# Fitting a nanobody to a YbjN domain

An aspartate projects from a loop of the target, a bacterial YbjN domain-containing protein, placing a negative charge beside the hydrophobic face of a helix. Our nanobody spans both features. All structures and binding effects here are computational estimates that only experiments could confirm.

Target sequence: MPKLNTKESIIEFMKQEGFEVKEQKGDVLVLTDEDGFTIFSAINDMQIEFMVDICGEKDLKQDRLLEAYKKLLDMNTEILPTCYGIDNSDSGNSRIVLVDSLALENLDENELQLSLSSLAQNTINAVRMLNPYLINPMSV

Starting nanobody: QLQLVESGGGLVQAGGSLRLSCTASGSTALMGWFRQGPGKEREFVAVIVRSGSSTYYVDSVKGRFTISRDNAKNTLYLQMNSLKSEDTAVYYCAATKEISLINWYWGKGTRVTVSS

This is the structural model for those sequences.
């Protein structure tokens, strides 16, 4: 059984799962699958980080933001190992994200498969769940 | 700009069936159907990923509606069976170029009326 203990072996496994590396900026990879699902990944000697960009806080109805965030928090008890979160790294441009992190020590394929499938499933689940809260459902 | 054109709406008796179609002017990632009934907000009905491997439905239509797509024709379908009066709405085709909650392109809609 191939070990998932190097950046190269992890990337090869993700390619077998249908992902392509579309871009690499330093330690951050942008991977996309056949359905148009995009994951941002950082892989170092200790762990894999995954992040999926869901939407901006500004994309949501501001007078229903508390309700939307409560739904996301409620869902976090159902979607492990992944979770929704808020990325505040860009001041004034908070993003709603879906994340997971995996330790490389003793990582097996089932753990990585579960993470990737959960990220894909719960990105689509966010489309269904958050749609009532989007402020621009119809343009033009 | 991605364009979406719906067809197949009409008048149908309760218990009947209807098939909606939507042709996109180019390739799409996520495609789906939304609907807006009289005096109601637009609601999600169903979505399907590009490969067709995953589909999602609102609970009120599960078991009665089937979403599918034919990527060679850039066409999305909604087979609606066992129609009920509460299914009366304008049905909107929607699509994205990548899987996303935002940046949806919308058709102009096709009206479905279910008479009792």
């Amino acid at each position: 059984m191939p070990k998932l203990n190097t950046k190269e072996s992890i990337i090869e496994f993700m390619k077998q799962e249908g992902f392509e590396v579309k871009e690499q900026k330093g330690d951050v990879l942008v991977l996309t699958d056949e359905d148009g699902f995009t994951i941002f990944s950082a892989i170092n000697d200790m762990q894999i980080e995954f992040m999926v960009d869901i939407c901006g806080e500004k994309d949501l109805k501001q007078d229903r933001l508390l309700e939307a965030y409560k739904k996301l928090l409620d869902m976090n008890t159902e979607i492990l190992p992944t979770c929704y979160g808020i990325d505040n790294s860009d001041s004034g441009n908070s993003r709603i994200v879906l994340v997971d992190s995996l330790a490389l020590e003793n990582l097996d394929e089932n753990e990585l498969q579960l993470s990737l499938s959960s990220l894909a499933q719960n990105t689509i689940n966010a489309v269904r769940m958050l749609n009532p809260y989007l402020i621009n459902p119809m343009s033009v | 700009q991605l364009q979406l054109v719906e067809s197949g709406g009409g008048l149908v008796q309760a218990g009947g069936s209807l098939r909606l179609s939507c042709t996109a002017s180019g390739s799409t990632a996520l495609m789906g159907w939304f609907r807006q009934g009289p005096g109601k907000e637009r609601e999600f009905v169903a979505v399907i990923v590009r490969s067709g491997s995953s589909t999602y439905y609102v609970d009120s239509v599960k078991g009665r509606f089937t979403i599918s797509r034919d990527n060679a024709k850039n066409t999305l379908y909604l087979q609606m069976n066992s129609l009920k009066s509460e299914d009366t709405a304008v049905y909107y085709c929607a699509a994205t170029k990548e899987i996303s909650l935002i940046n949806w392109y919308w058709g102009k809609g096709t009206r479905v009326t279910v008479s009792s």

Numbering runs sequentially along each chain, without an antibody scheme. Every substitution is made in the binder, starting from the incumbent, the best design so far.

## CDR3 and the target helix

Problem: The first mutant combines Y56A, L101Q and I102L. Tyr56, just past CDR2, rests on target Ile124. In CDR3, Leu101 nestles among target Ile54, Cys55, Ala126, Val127 and Leu130, while Ile102 meets target Asp59. What happens?

Solution: Predicted affinity decreases sharply, and no reliable binding pose emerges. Removing an aromatic ring and putting an amide in a hydrophobic pocket are both plausible causes.

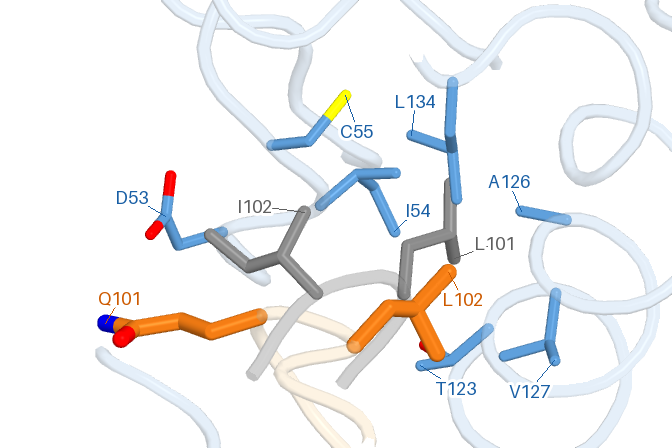
L101Q and I102L are overlaid on the earlier pose near target Ile54 and Val127, with old side chains gray, new ones orange and target residues blue. Throughout, dashed lines are the polar contacts of just the one model drawn; some don't hold up in repeat predictions, and the text doesn't count them.

Problem: I102V shortens the side chain touching target Asp59, and N103D adds charge at a CDR3 position with no lasting contact. How does this pair fare?

Solution: It outperforms the start in silico and becomes the incumbent. Val102 still meets target Asp59 and Asp103 finds no steady partner, so these contacts leave the gain unexplained.

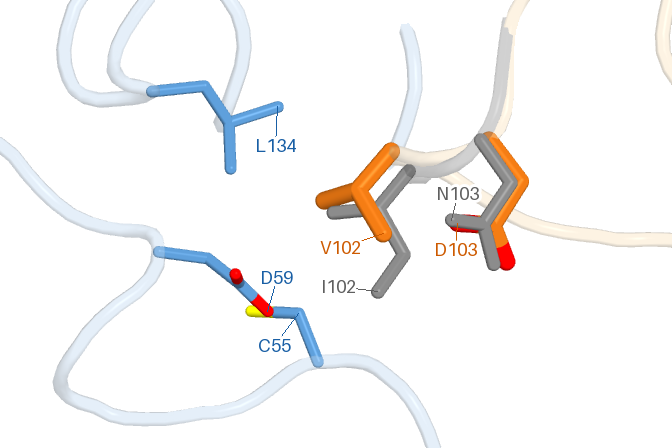
I102V and N103D appear with target Cys55, Asp59 and Leu134.

## Between target Asp35 and Ile124

Problem: Leu30 in CDR1 touches target Ile124, and Val49 in CDR2 bridges target Asp35 and Ile124. What do L30M and V49T do?

Solution: They are computed to be strongly unfavorable. Met30 only grazes target Ile124 and Val127, Thr49 keeps only Asp35, and binder Phe44 and Tyr56 lose helix contacts. In this setting, the flexible methionine and polar threonine may hold the helix less securely.

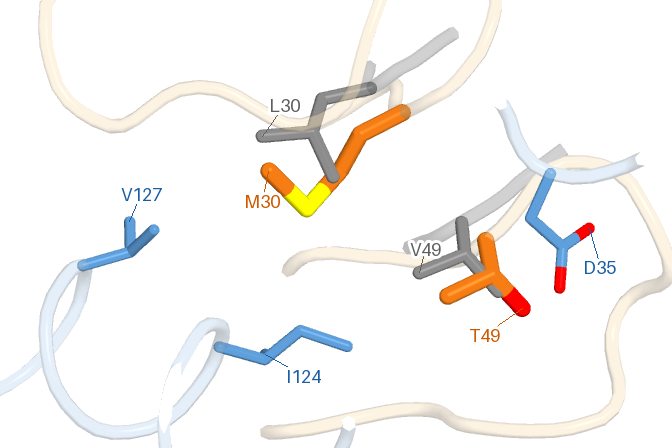
L30M and V49T are shown against target Asp35, Ile124 and Val127.

Problem: Suppose L30M and V49T, at those same contacts, are joined by S100T, where the CDR3 serine has no regular partner. What follows?

Solution: This mutant underperforms badly in silico and cannot be placed with confidence. The extra methyl group at position 100 evidently offers no rescue.

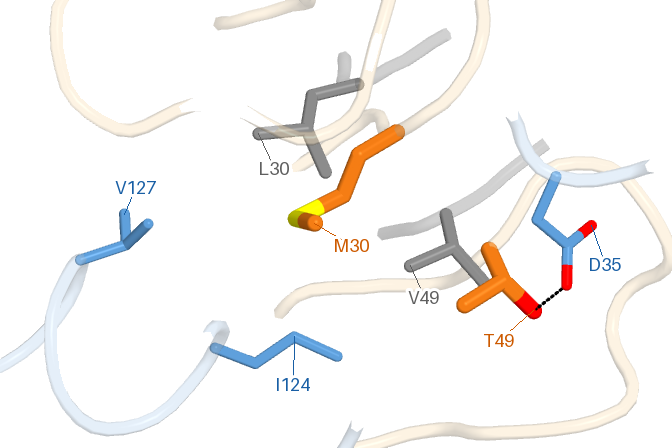
This mutant's L30M and V49T are drawn with target Asp35, Ile124 and Val127.

Problem: Ile99 in CDR3 lies against target Asp35, Gly36, Phe37 and Ile124, with a backbone hydrogen bond to Gly36. What if I99E accompanies V49T at the bridging valine?

Solution: Predicted affinity falls steeply. Thr49 hydrogen-bonds to target Asp35 and touches Phe37, but Glu99 makes no lasting contact. A carboxylate probably suits neither the nonpolar surface nor the neighboring aspartate.

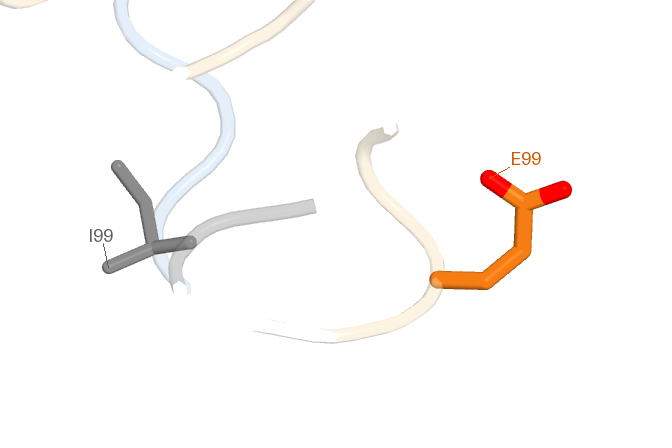
I99E is shown with the old binder laid onto the new pose and no target residue close enough to draw.

Problem: Framework Val47 grazes target Ile124, CDR2's Ser51 hydrogen-bonds to target Asp35, and Leu101 occupies its pocket. How do V47I, S51N and L101Y compare?

Solution: The combination is computed to be highly unfavorable, with no dependable pose. Tyrosine may overfill the pocket, though asparagine could also disturb the serine's bonding geometry.

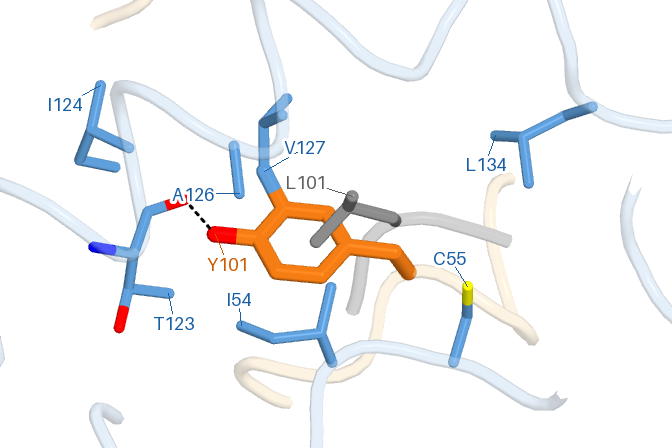
L101Y is shown among target Ile54, Ala126, Val127 and Leu134.

Problem: K97L removes a CDR3 charge that has no steady target partner, while V49T alters the bridge between target Asp35 and Ile124. Which way does the prediction move?

Solution: Predicted affinity decreases greatly. Leu97 stays unengaged and Thr49 loses target Ile124. Binder Ser53 gains a hydrogen bond to target Asp35, but Phe44 and Tyr56 give up helix contacts, suggesting that the loop is held at the helix's expense.

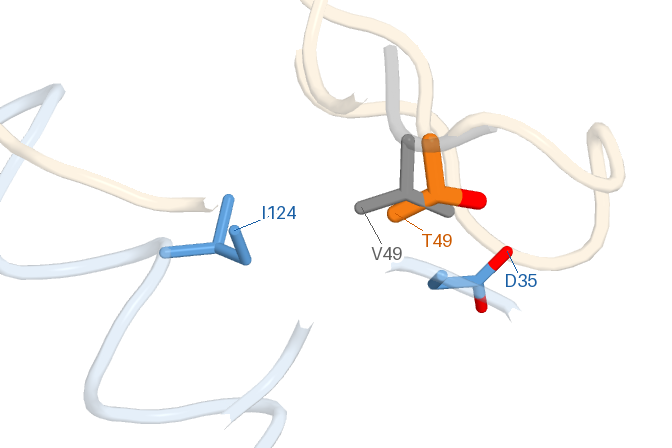
V49T appears with target Asp35 and Ile124.

## The pocket rim near target Asp59

Problem: Ser53 in CDR2 brushes target Asp35, and Val102 leans on target Asp59. What comes of S53N with V102H?

Solution: The mutant underperforms by a wide margin in silico, and its placement is uncertain. The histidine ring may fit the rim poorly, but its effect cannot be separated from that of S53N.

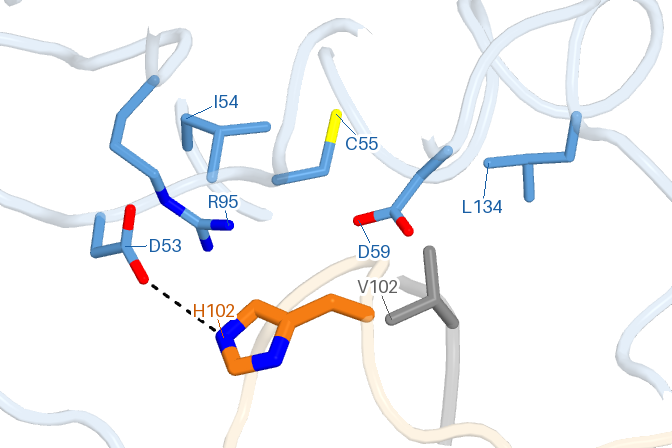
V102H is drawn near target Ile54, Cys55, Asp59 and Arg95.

Problem: Now A29K, L101T and V102H come together. Ala29 in CDR1 skims target Asp35, while Leu101 and Val102 cover the pocket and its rim. What would you expect?

Solution: The computed effect is strongly unfavorable, and no pose is trustworthy. Among several possible causes, threonine may be too short and polar to replace Leu101.

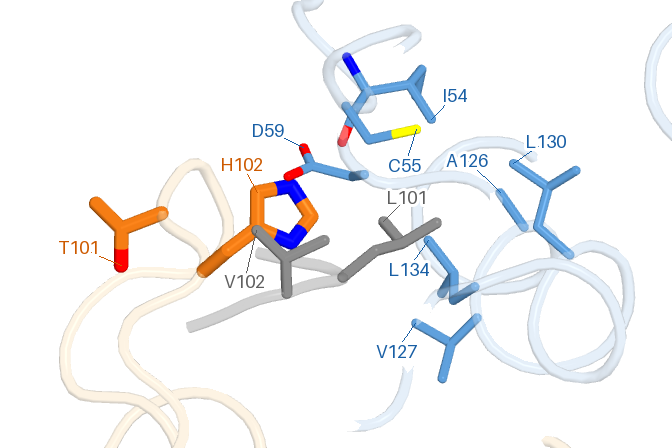
L101T and V102H are overlaid on the earlier pose beside target Ile54, Asp59, Val127 and Leu130.

Problem: V49T, S100P and V102I change the bridging valine, an unengaged serine and the contact with target Asp59. How does the interface respond?

Solution: Predicted affinity drops markedly, and the pose shifts. Pro100 meets target Val52, Ile54 and Thr123, Ile102 moves to target Ile54, and Thr49 retains only Asp35. Binder Glu41 loses its salt bridge to target Lys61, and Phe44 loses helix contacts. The new packing seems to cost more elsewhere than it provides.

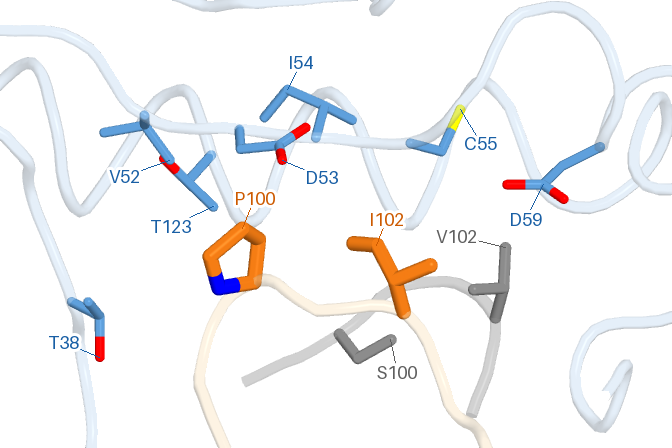
S100P and V102I appear with target Val52, Ile54, Asp59 and Thr123.

## The acidic loop and the hydrophobic pocket

Problem: Arg50 in CDR2 hydrogen-bonds to the backbone of target Glu34 and rests on Asp35, while Val47 lightly touches target Ile124. What do V47I and R50K yield?

Solution: Predicted affinity decreases. Lys50 makes a backbone hydrogen bond with target Asp35 but lacks the Glu34 bond, Ile47 merely brushes target Val127 and Arg128, and binder Val49 leaves Ile124. Preserving charge apparently does not guarantee the same fit.

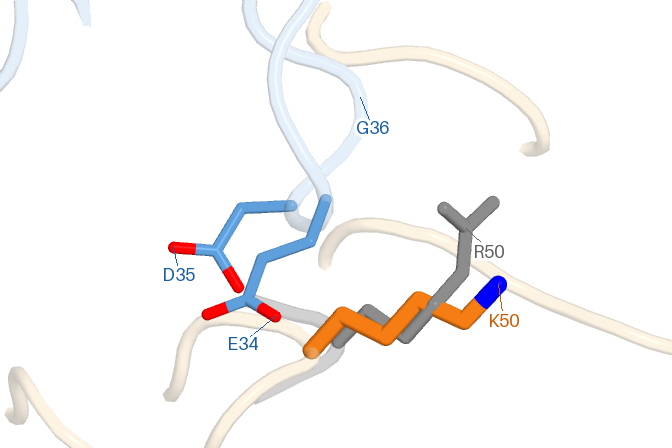
R50K is shown beside target Glu34, Asp35 and Gly36.

Problem: Ile99 spans the target's loop and Ile124, and Leu101 sits against target Ile54, Ala126, Val127 and Leu130. How do I99H and L101M perform?

Solution: They underperform severely in silico, leaving no credible pose. Branched aliphatic side chains may match these surfaces better than a polar ring and a flexible thioether.

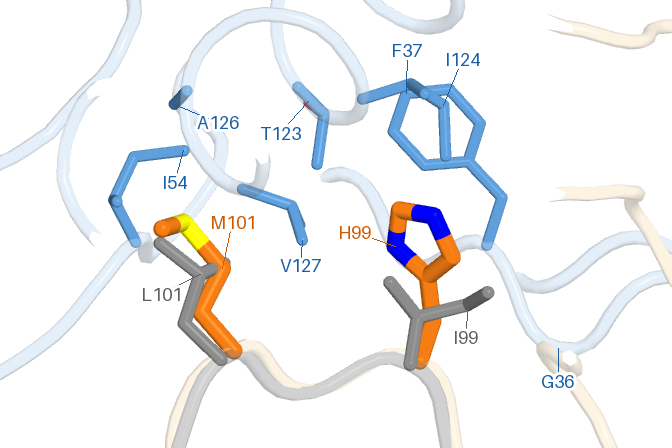
I99H and L101M are drawn with target Phe37, Ile54, Ile124 and Val127.

Problem: Ser51 hydrogen-bonds to target Asp35, and Ser53 just reaches it. What is the effect of S51K with S53L?

Solution: It is computed to be very unfavorable. Lys51 forms a salt bridge with target Glu34 and keeps the backbone bond to Asp35, but the serine's side-chain bond disappears and Leu53 finds no partner. The new ion pair probably cannot offset this and the contacts lost by binder Glu41 and Phe44.

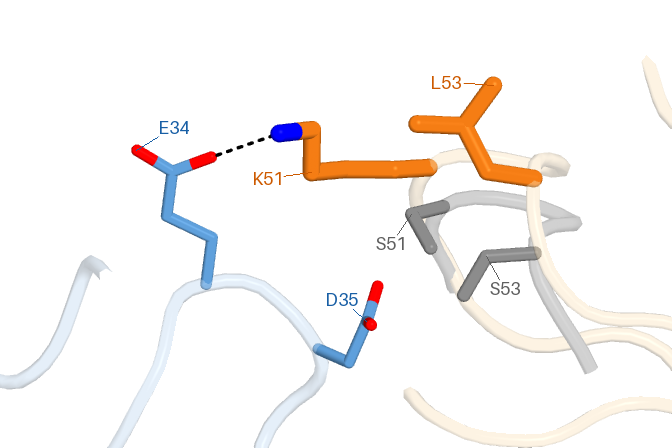
S51K and S53L appear with target Glu34 and Asp35.

Problem: S53R puts a positive charge where serine skims target Asp35, and L101D puts a negative one in the leucine's pocket. What results?

Solution: Predicted affinity decreases drastically, with no convincing pose. The cost of burying a carboxylate among nonpolar residues is a likely reason, although Arg53 may contribute.

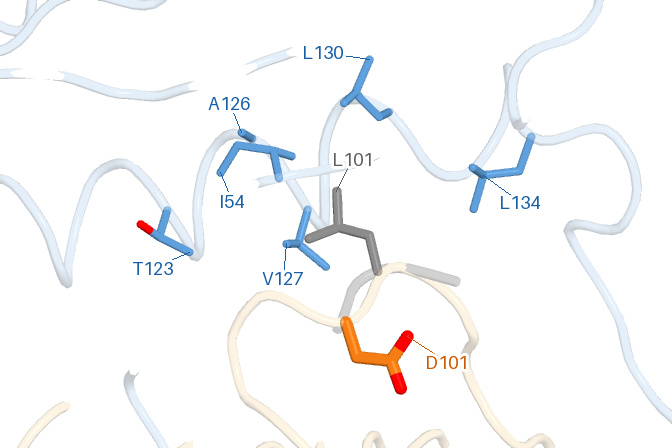
L101D is shown among target Ile54, Ala126, Val127 and Leu130.

## CDR1 and CDR2 along the helix

Problem: L30M and V49T again alter side chains that touch target Ile124, now alongside S54L, where the CDR2 serine has no stable contact. How does this mutant fare?

Solution: Predicted affinity increases greatly, and all three substitutions are kept. Leu54 lies against target Ala120, Gln121 and Ile124. Met30 engages target Ile124 and Val127, Thr49 spans Asp35 and Ile124, and binder Ser53 hydrogen-bonds to Asp35. Since L30M and V49T underperform as a pair, S54L makes the difference in this background, plausibly by anchoring CDR2 to the helix so that the other two can settle. S54L alone is untested.

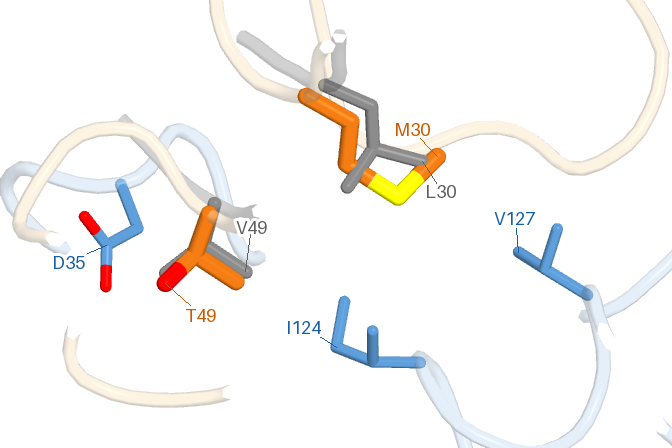
L30M and V49T are pictured beside target Asp35, Ile124 and Val127.

## The whole interface

The overall best design carries L30M, V49T, S54L, I102V and N103D. It far outperforms the start in silico, and its interface is modelled with confidence.

Final nanobody: QLQLVESGGGLVQAGGSLRLSCTASGSTAMMGWFRQGPGKEREFVAVITRSGSLTYYVDSVKGRFTISRDNAKNTLYLQMNSLKSEDTAVYYCAATKEISLVDWYWGKGTRVTVSS

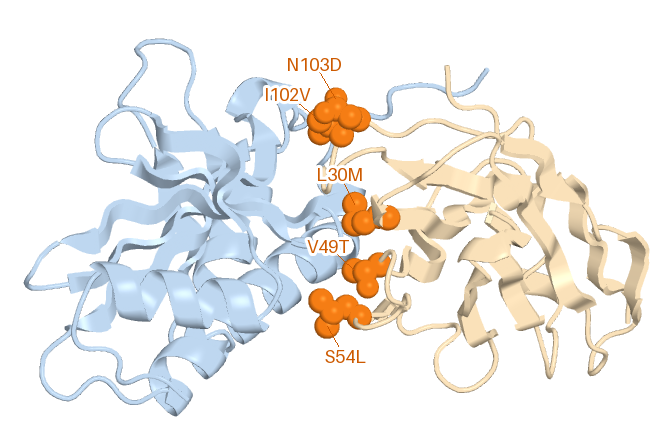
The final complex shows the target in pale blue, the binder in pale orange and the substituted side chains as orange spheres.

The predictions favor a binder that holds the acidic loop and the helix together. They favor nonpolar packing around target Ile124, supplied by binder Leu54, Met30, Tyr56 and Ile99, with Leu101 in the adjoining pocket and a compact Val102 at its rim. At the target loop, they favor Arg50 for the Glu34 backbone and small hydroxyl side chains, Ser51 and Ser53, for Asp35. The framework adds Phe44 against the helix, along with salt bridges from binder Glu41 to target Lys61 and from binder Asp59 to target Arg128.

The predictions disfavor mutants with polar, charged or aromatic replacements at positions 99 and 101, histidine at 102, or Thr49 without Leu54, though each was tried only alongside other substitutions. They also disfavor gaining a local contact while giving up the framework's hold on the helix.